Client: Here is the target, an anti-sigma factor antagonist from Lentzea: MNDQYNGALDVLTTQLVEDAGVVVVVLTGEVDMVTERSPLAKAVEALERAPAGLVIDLQGVTFFGSSGMALLLTVQQDAQQRGVPFAVVAAHHAVLAPLAMTGTDVLLPLFANLPDALAAVRATPAVPPQQRR

And here is the starting design, a 92-residue minibinder: SRALTEAERREIKRRFAALAGPPDPDDPALRREIEELIEELEAEAANPANAEYAEDLRFMIRFLRSQLRQMDALQRDPELRREYDRLMDRLQ

Here is the predicted structure of the unmutated complex.
Amino acid sequence: MNDQYNGALDVLTTQLVEDAGVVVVVLTGEVDMVTERSPLAKAVEALERAPAGLVIDLQGVTFFGSSGMALLLTVQQDAQQRGVPFAVVAAHHAVLAPLAMTGTDVLLPLFANLPDALAAVRATPAVPPQQRR
Amino acid sequence: SRALTEAERREIKRRFAALAGPPDPDDPALRREIEELIEELEAEAANPANAEYAEDLRFMIRFLRSQLRQMDALQRDPELRREYDRLMDRLQ
Repeated sequence: MNDQYNGALDVLTTQLVEDAGVVVVVLTGEVDMVTERSPLAKAVEALERAPAGLVIDLQGVTFFGSSGMALLLTVQQDAQQRGVPFAVVAAHHAVLAPLAMTGTDVLLPLFANLPDALAAVRATPAVPPQQRR
Repeated sequence: SRALTEAERREIKRRFAALAGPPDPDDPALRREIEELIEELEAEAANPANAEYAEDLRFMIRFLRSQLRQMDALQRDPELRREYDRLMDRLQ
């Protein structure tokens, strides 16, 4: 049996993949507050483990609504508070258009592909926001 | 003749951007504004003179319909509403 037929009943899926201490949260489908609450919880849970970096990969996203923008901004805020480098991969029109039309794109560290996002995150060491003495 | 001018397209984008943020599900004026813009965009998308802009119009319509569905779901599901309220509080 092909899991794609069962997957047609899931509007949004979320996978976590780790790459050399950087956690990549891969979203596939439609990002809508009604359809799935899981991506925020998984991203926050990953940040609690103090990863070397966090990347949200939106390349598989086919619709991106206002809840998705709120999700990205919340995750960015949490990452900043924890000193975790953060990046977003967005290349599909379904994601880029709403970000640009709302002006949210200028608020986020956007990259066109995963390798560039990973390189950017790895170039910025994870540091707690509090001062060291 | 009947195609949207560039100024009218900019105004549509401005109105869209104003409505595209996370909604207050309890604001009936917001719901009305979203519904009104959808109607206007549907009329413009049906106009063949706007063929070059039709993709942007259809995208905005789909986005705004998603906003209405989100508002409806937040009014009907108390647990979803509590999660939403927590998310909005964290953004402030």

What does the site look like?

Consultant: Every structure and binding outcome here is computed rather than measured. Binder helix 3 lies across target Met33, Phe63, Gly65, Ser66, Pro98 and Met101, and forms a salt bridge with target Glu30. Helix 1 also reaches Met101. Helix 4 covers target Met33, Ala70, Leu73 and Thr74, with salt bridges to Arg37 and Asp78. Each trial mutates the best binder so far, called the parent.

Client: How would p.Leu91Arg change the binder's engagement with the target?

Consultant: It is predicted to weaken engagement. Binder Leu91, on helix 4, rests against target Ala70, Leu73 and Thr74, while the arginine variant cannot be placed reliably. That largely nonpolar patch probably suits a charged side chain poorly.

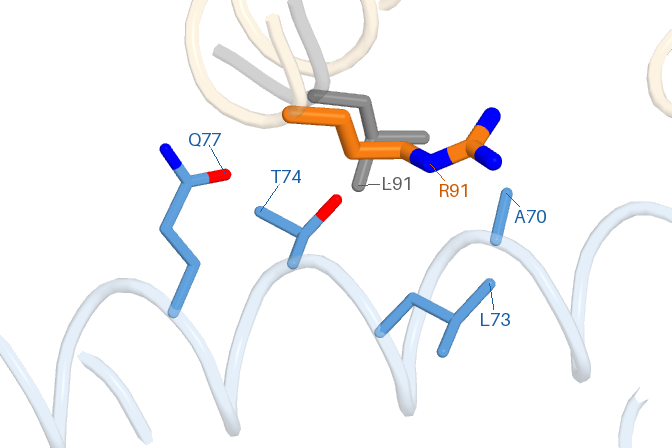
The p.Leu91Arg site, with the old side chain gray, the new one orange, and target Ala70, Leu73, Thr74 and Gln77 blue. Dashes in these pictures mark polar contacts in a single prediction; the discussion ignores those that don't recur across predictions.

Client: If p.Leu87Lys were the only difference from the parent, would binding remain the same?

Consultant: No, it is expected to decrease. Binder Leu87, a turn earlier, touches target Ala70 and Thr74. With lysine the binding arrangement is uncertain, plausibly because burying its charge means shedding water without compensation.

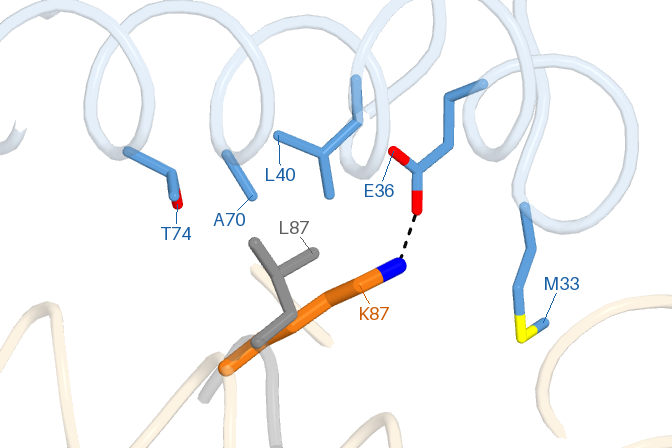
The p.Leu87Lys site with target Met33, Ala70 and Thr74.

Client: Is the p.Phe16Ile variant a stronger binder than the parent, or a weaker one?

Consultant: A weaker one, by prediction. Binder Phe16 reaches target Met101 from helix 1, and aromatic rings pair well with methionine. The variant has no dependable placement, but the shorter isoleucine may fail to span that gap.

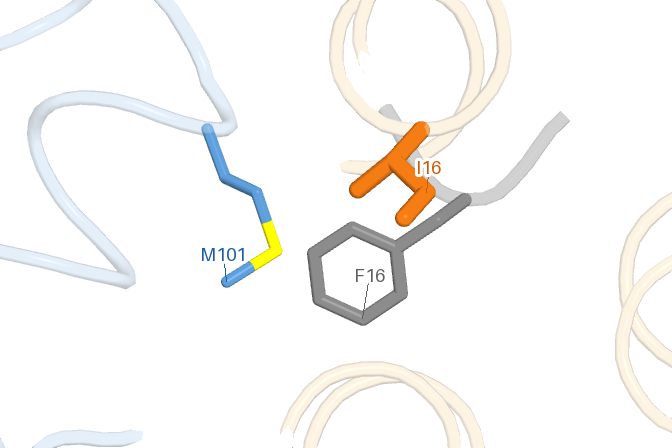
The p.Phe16Ile site with target Met101.

Client: Does p.Glu83Lys strengthen binding?

Consultant: No, predicted binding gets weaker, so the starting design remains the parent. Binder Glu83, on helix 4, forms a salt bridge with target Arg37. The variant's geometry is unclear, though reversing the charge presumably turns attraction into repulsion.

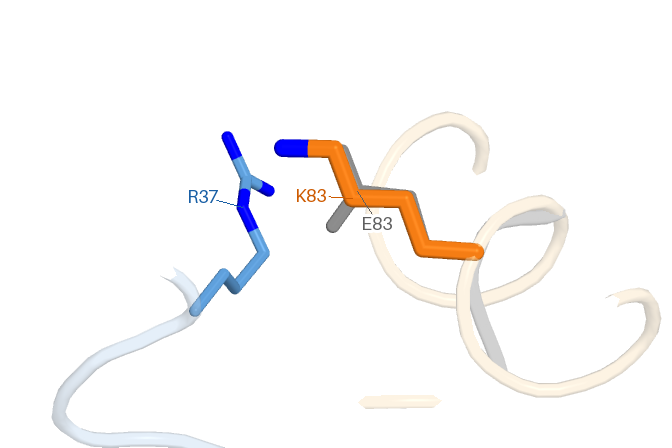
The p.Glu83Lys variant laid onto the parent's pose, with target Arg37.

Client: Good or bad for binding: p.Gln70Asp?

Consultant: Good, as computed, and this becomes the parent. Both side chains touch target Met33 from helix 3, while binder Asp56 loses its contact with target Met101. These contacts do not explain the gain.

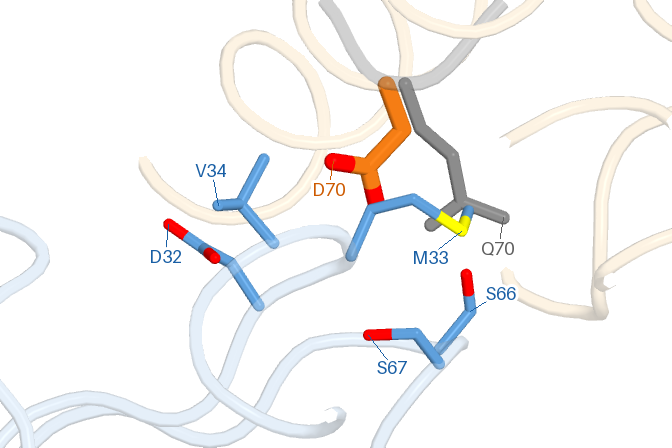
The p.Gln70Asp site with target Asp32, Met33 and Val34.

Client: What is the expected outcome of p.Asp56Glu with p.Met60Leu?

Consultant: Binding is likely improved, and both mutations carry forward. In the current parent, neither helix 3 residue holds a consistent target contact; afterward, both touch target Met101. Binder Phe59 trades target Met101 for Ala94, and binder Leu87 lets go of target Ala70. Glutamate's extra reach and leucine's firmer shape may enclose Met101 better, but neither mutation can be credited alone.

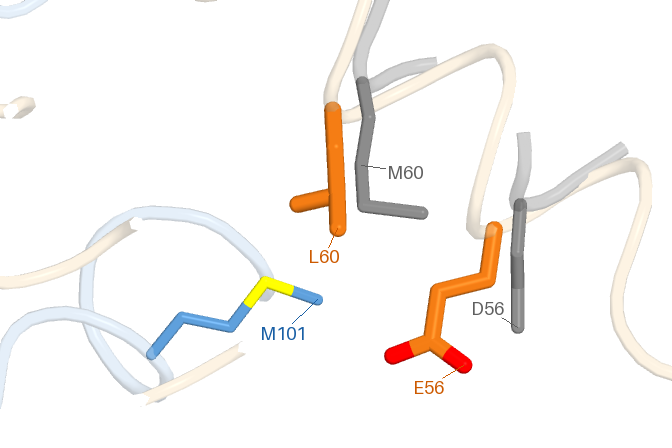
The p.Asp56Glu and p.Met60Leu sites with target Met101.

Client: How would p.Leu91Ile change engagement?

Consultant: It weakens predicted engagement. Binder Ile91 keeps target Ala70 and Thr74 but loses Leu73. Isoleucine branches closer to the backbone than leucine, which suggests that this patch needs the appropriate shape as well as a nonpolar side chain.

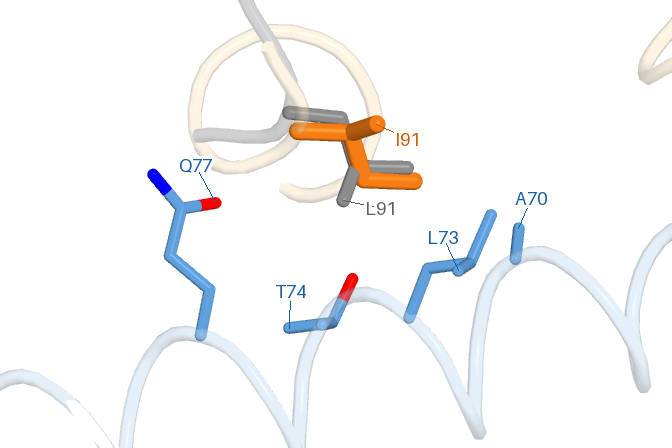
The p.Leu91Ile site with target Ala70, Leu73 and Thr74.

Client: With p.Lys13Asn as the only difference, would binding remain the same?

Consultant: No, it is predicted to increase, giving a new parent. On helix 1, binder Lys13 only grazes target Met101, whereas Asn13 settles against it. Binder Glu56 also gains a hydrogen bond to target His93. A short, neutral side chain may fit more comfortably beside the methionine.

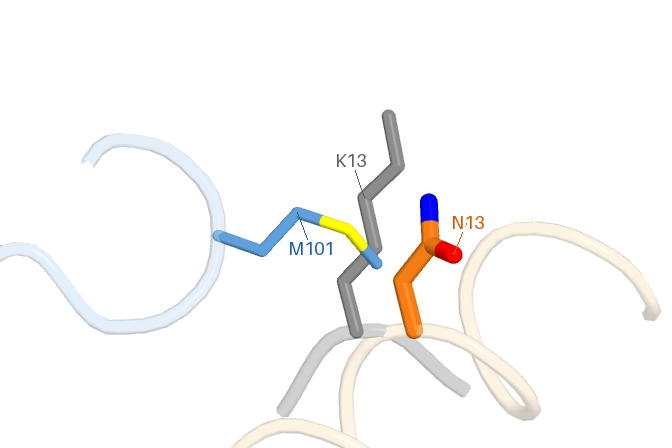
The p.Lys13Asn site with target Met101.

Client: Which better describes the p.Gln67Phe variant, stronger or weaker?

Consultant: Far weaker, in the prediction. Binder Gln67, on helix 3, hydrogen-bonds to target Ser66, and no trustworthy arrangement emerges with phenylalanine. Its ring cannot replace that bond and may crowd the serine.

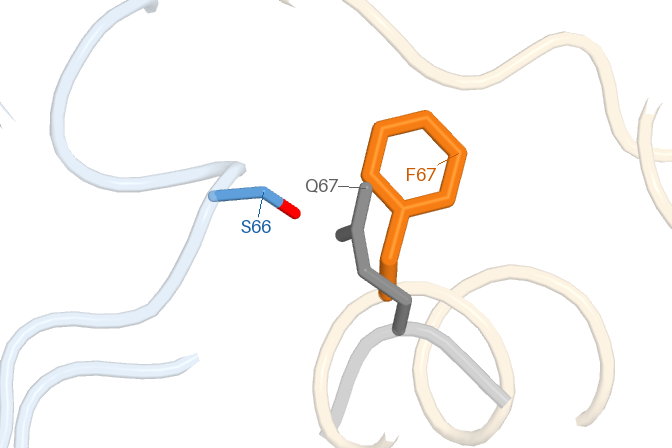
The p.Gln67Phe site with target Ser66.

Client: Does p.Leu60Val with p.Arg62Phe strengthen binding?

Consultant: No, modelled binding gets much weaker. In the parent's helix 3, Leu60 touches target Met101, while Arg62 pairs with target Glu30 and leans on target Phe63. How the variant sits is unresolved. Phenylalanine cannot form the salt bridge and valine may fall short of Met101, but their effects cannot be separated.

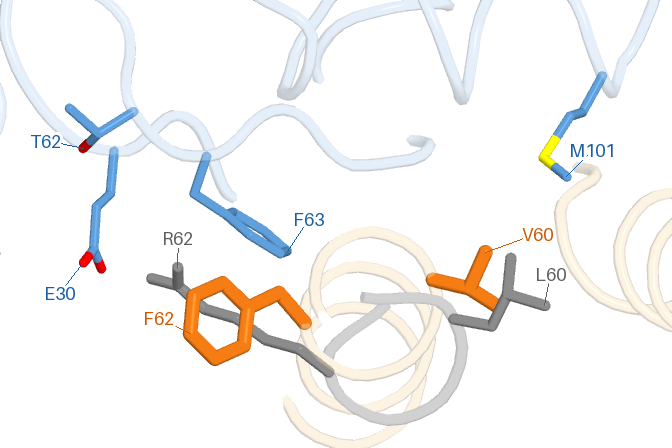
The p.Leu60Val and p.Arg62Phe sites with target Glu30, Phe63 and Met101.

Client: Is p.Gln67His good or bad for binding?

Consultant: Bad, as predicted. Binder His67 keeps the hydrogen bond to target Ser66 and adds packing there, while binder Pro23 gains contact with target Met33. The contacts leave the decline unexplained, so keeping that bond is apparently not enough.

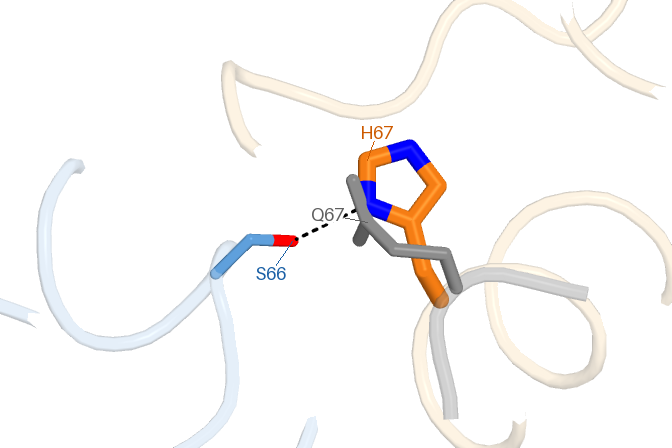
The p.Gln67His site with target Ser66.

Client: What should I expect from p.Ala73Leu relative to the parent?

Consultant: Improved binding is expected, and the mutation is kept. Binder Ala73, on helix 3, has no lasting target contact, while leucine just brushes target Val34. Extra nonpolar coverage may help, though so light a touch is a thin explanation.

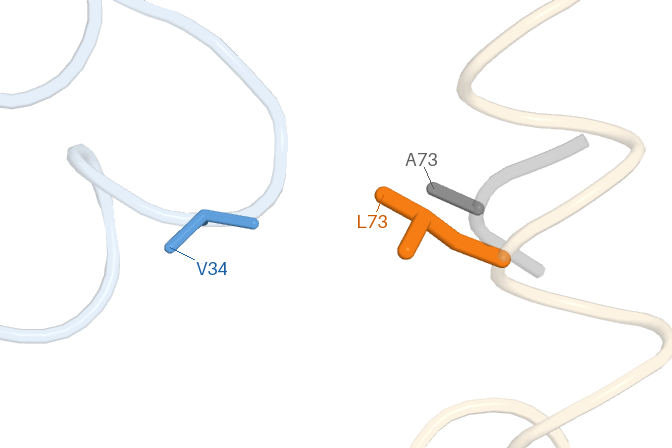
The p.Ala73Leu site with target Val34.

Client: How would p.Gln67Leu affect engagement?

Consultant: It weakens computed engagement. The hydrogen bond to target Ser66 gives way to a glancing contact, and binder Arg90 loses a hydrogen bond to target Gln77. Taken with phenylalanine and histidine, this suggests that glutamine offers a useful combination of polarity and slender, flexible shape.

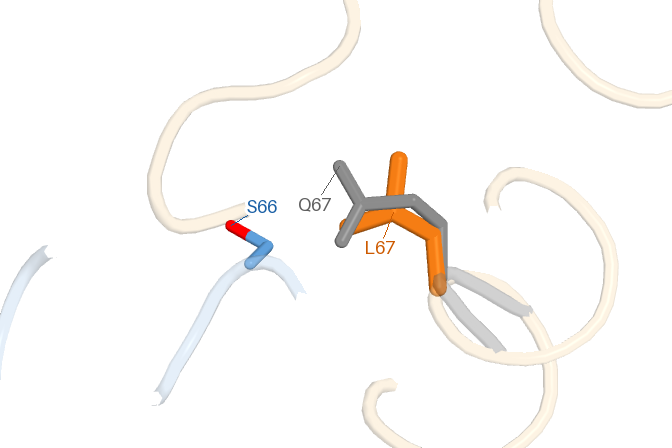
The p.Gln67Leu site with target Ser66.

Client: If p.Arg69Tyr and p.Asp70Ile were the only differences, would binding remain the same?

Consultant: No, it is predicted to fall sharply. On the parent's helix 3, Arg69 skims target Asp32 and Asp70 rests on target Met33. The variant cannot be positioned with any certainty. This region may prefer polar binder residues, but either mutation could be responsible.

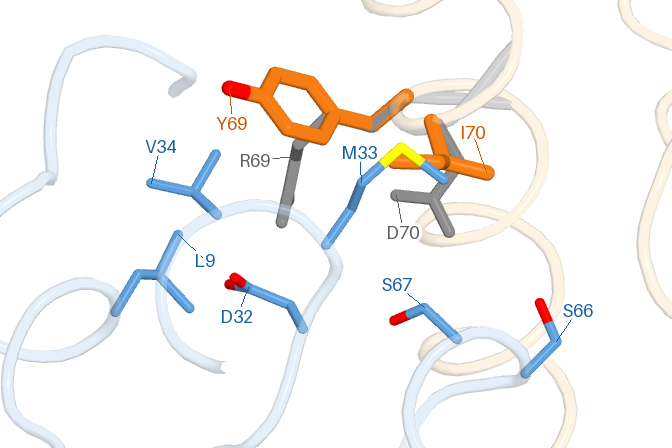
The p.Arg69Tyr and p.Asp70Ile variant laid onto the parent's pose, with target Asp32, Met33 and Val34.

Client: Does p.Arg90Ser make a stronger binder or a weaker one?

Consultant: Neither; predicted binding is about equivalent, and the parent stays. On helix 4, binder Ser90 keeps the backbone hydrogen bond to target Gln77, but loses arginine's other bond to Gln77 and its salt bridge with target Asp78. Those interactions may add little because water competes for them.

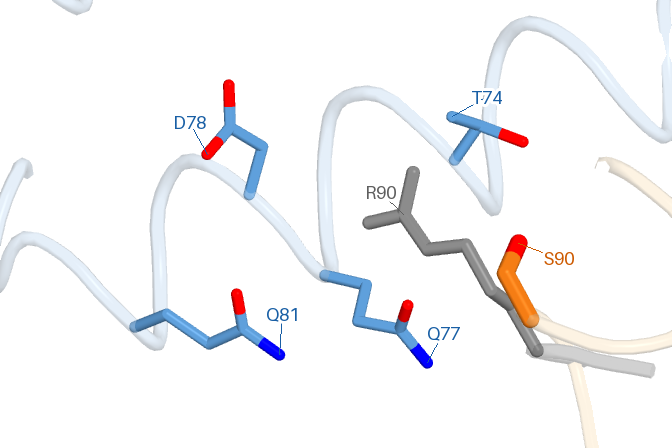
The p.Arg90Ser site with target Gln77 and Asp78.

Client: Does p.Ser66Glu with p.Asp70Tyr strengthen binding?

Consultant: No, predicted binding gets far weaker. On helix 3, binder Glu66 retains serine's contact with target Phe63, adds target Asp32 and hydrogen-bonds to the target's Met33 backbone. Binder Tyr70 meets target Ser66 and Ser67 instead of Met33.

The whole binder shifts. It gains some contacts, but its Glu56, Phe59 and Leu74 lose target His93, Ala97 and Met33, respectively. Added bulk may displace the helix, or glutamate may repel Asp32; the trial isolates neither cause.

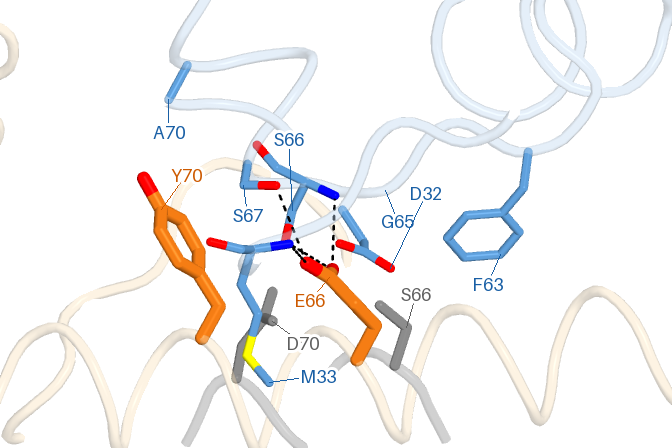
The p.Ser66Glu and p.Asp70Tyr sites with target Asp32, Met33, Phe63, Ser66 and Ser67.

Client: Which design is best overall?

Consultant: The one carrying p.Lys13Asn, p.Asp56Glu, p.Met60Leu, p.Gln70Asp and p.Ala73Leu. It is predicted to bind far better than the start, with a confidently modelled interface. Its sequence is: SRALTEAERREINRRFAALAGPPDPDDPALRREIEELIEELEAEAANPANAEYAEELRFLIRFLRSQLRDMDLLQRDPELRREYDRLMDRLQ

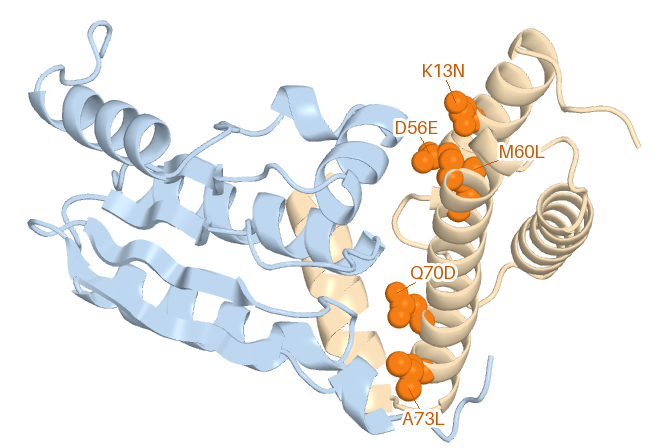
The final complex, with the target pale blue, the binder pale orange, and side chains that differ from the start as orange spheres.

Client: So what does this target want from a binder?

Consultant: The predictions favor surrounding target Met101 with an aromatic Phe16, a compact, neutral Asn13 and a nonpolar Leu60. That leucine's benefit is seen only together with binder Glu56, which ends up bonding to target His93.

Along binder helix 3, they favor keeping positive Arg62 opposite target Glu30 and glutamine at 67 opposite target Ser66, with aspartate at 70, leucine at 73 and, tentatively, a small residue at 66. Binder Phe59 and Phe63 cover the surface around target Pro98, and binder Leu74, Leu80 and Tyr84 gather around target Met33, though no trial tests them. On helix 4, the predictions favor acidic Glu83 facing target Arg37, and leucines at 87 and 91 over target Ala70, Leu73 and Thr74. Binder position 90 tolerates serine.

They argue against positive charge at binder positions 83, 87 and 91, isoleucine at 16 or 91, and rings or leucine at 67. Bulky hydrophobic residues at 70 also look risky, although that evidence comes only from paired mutations.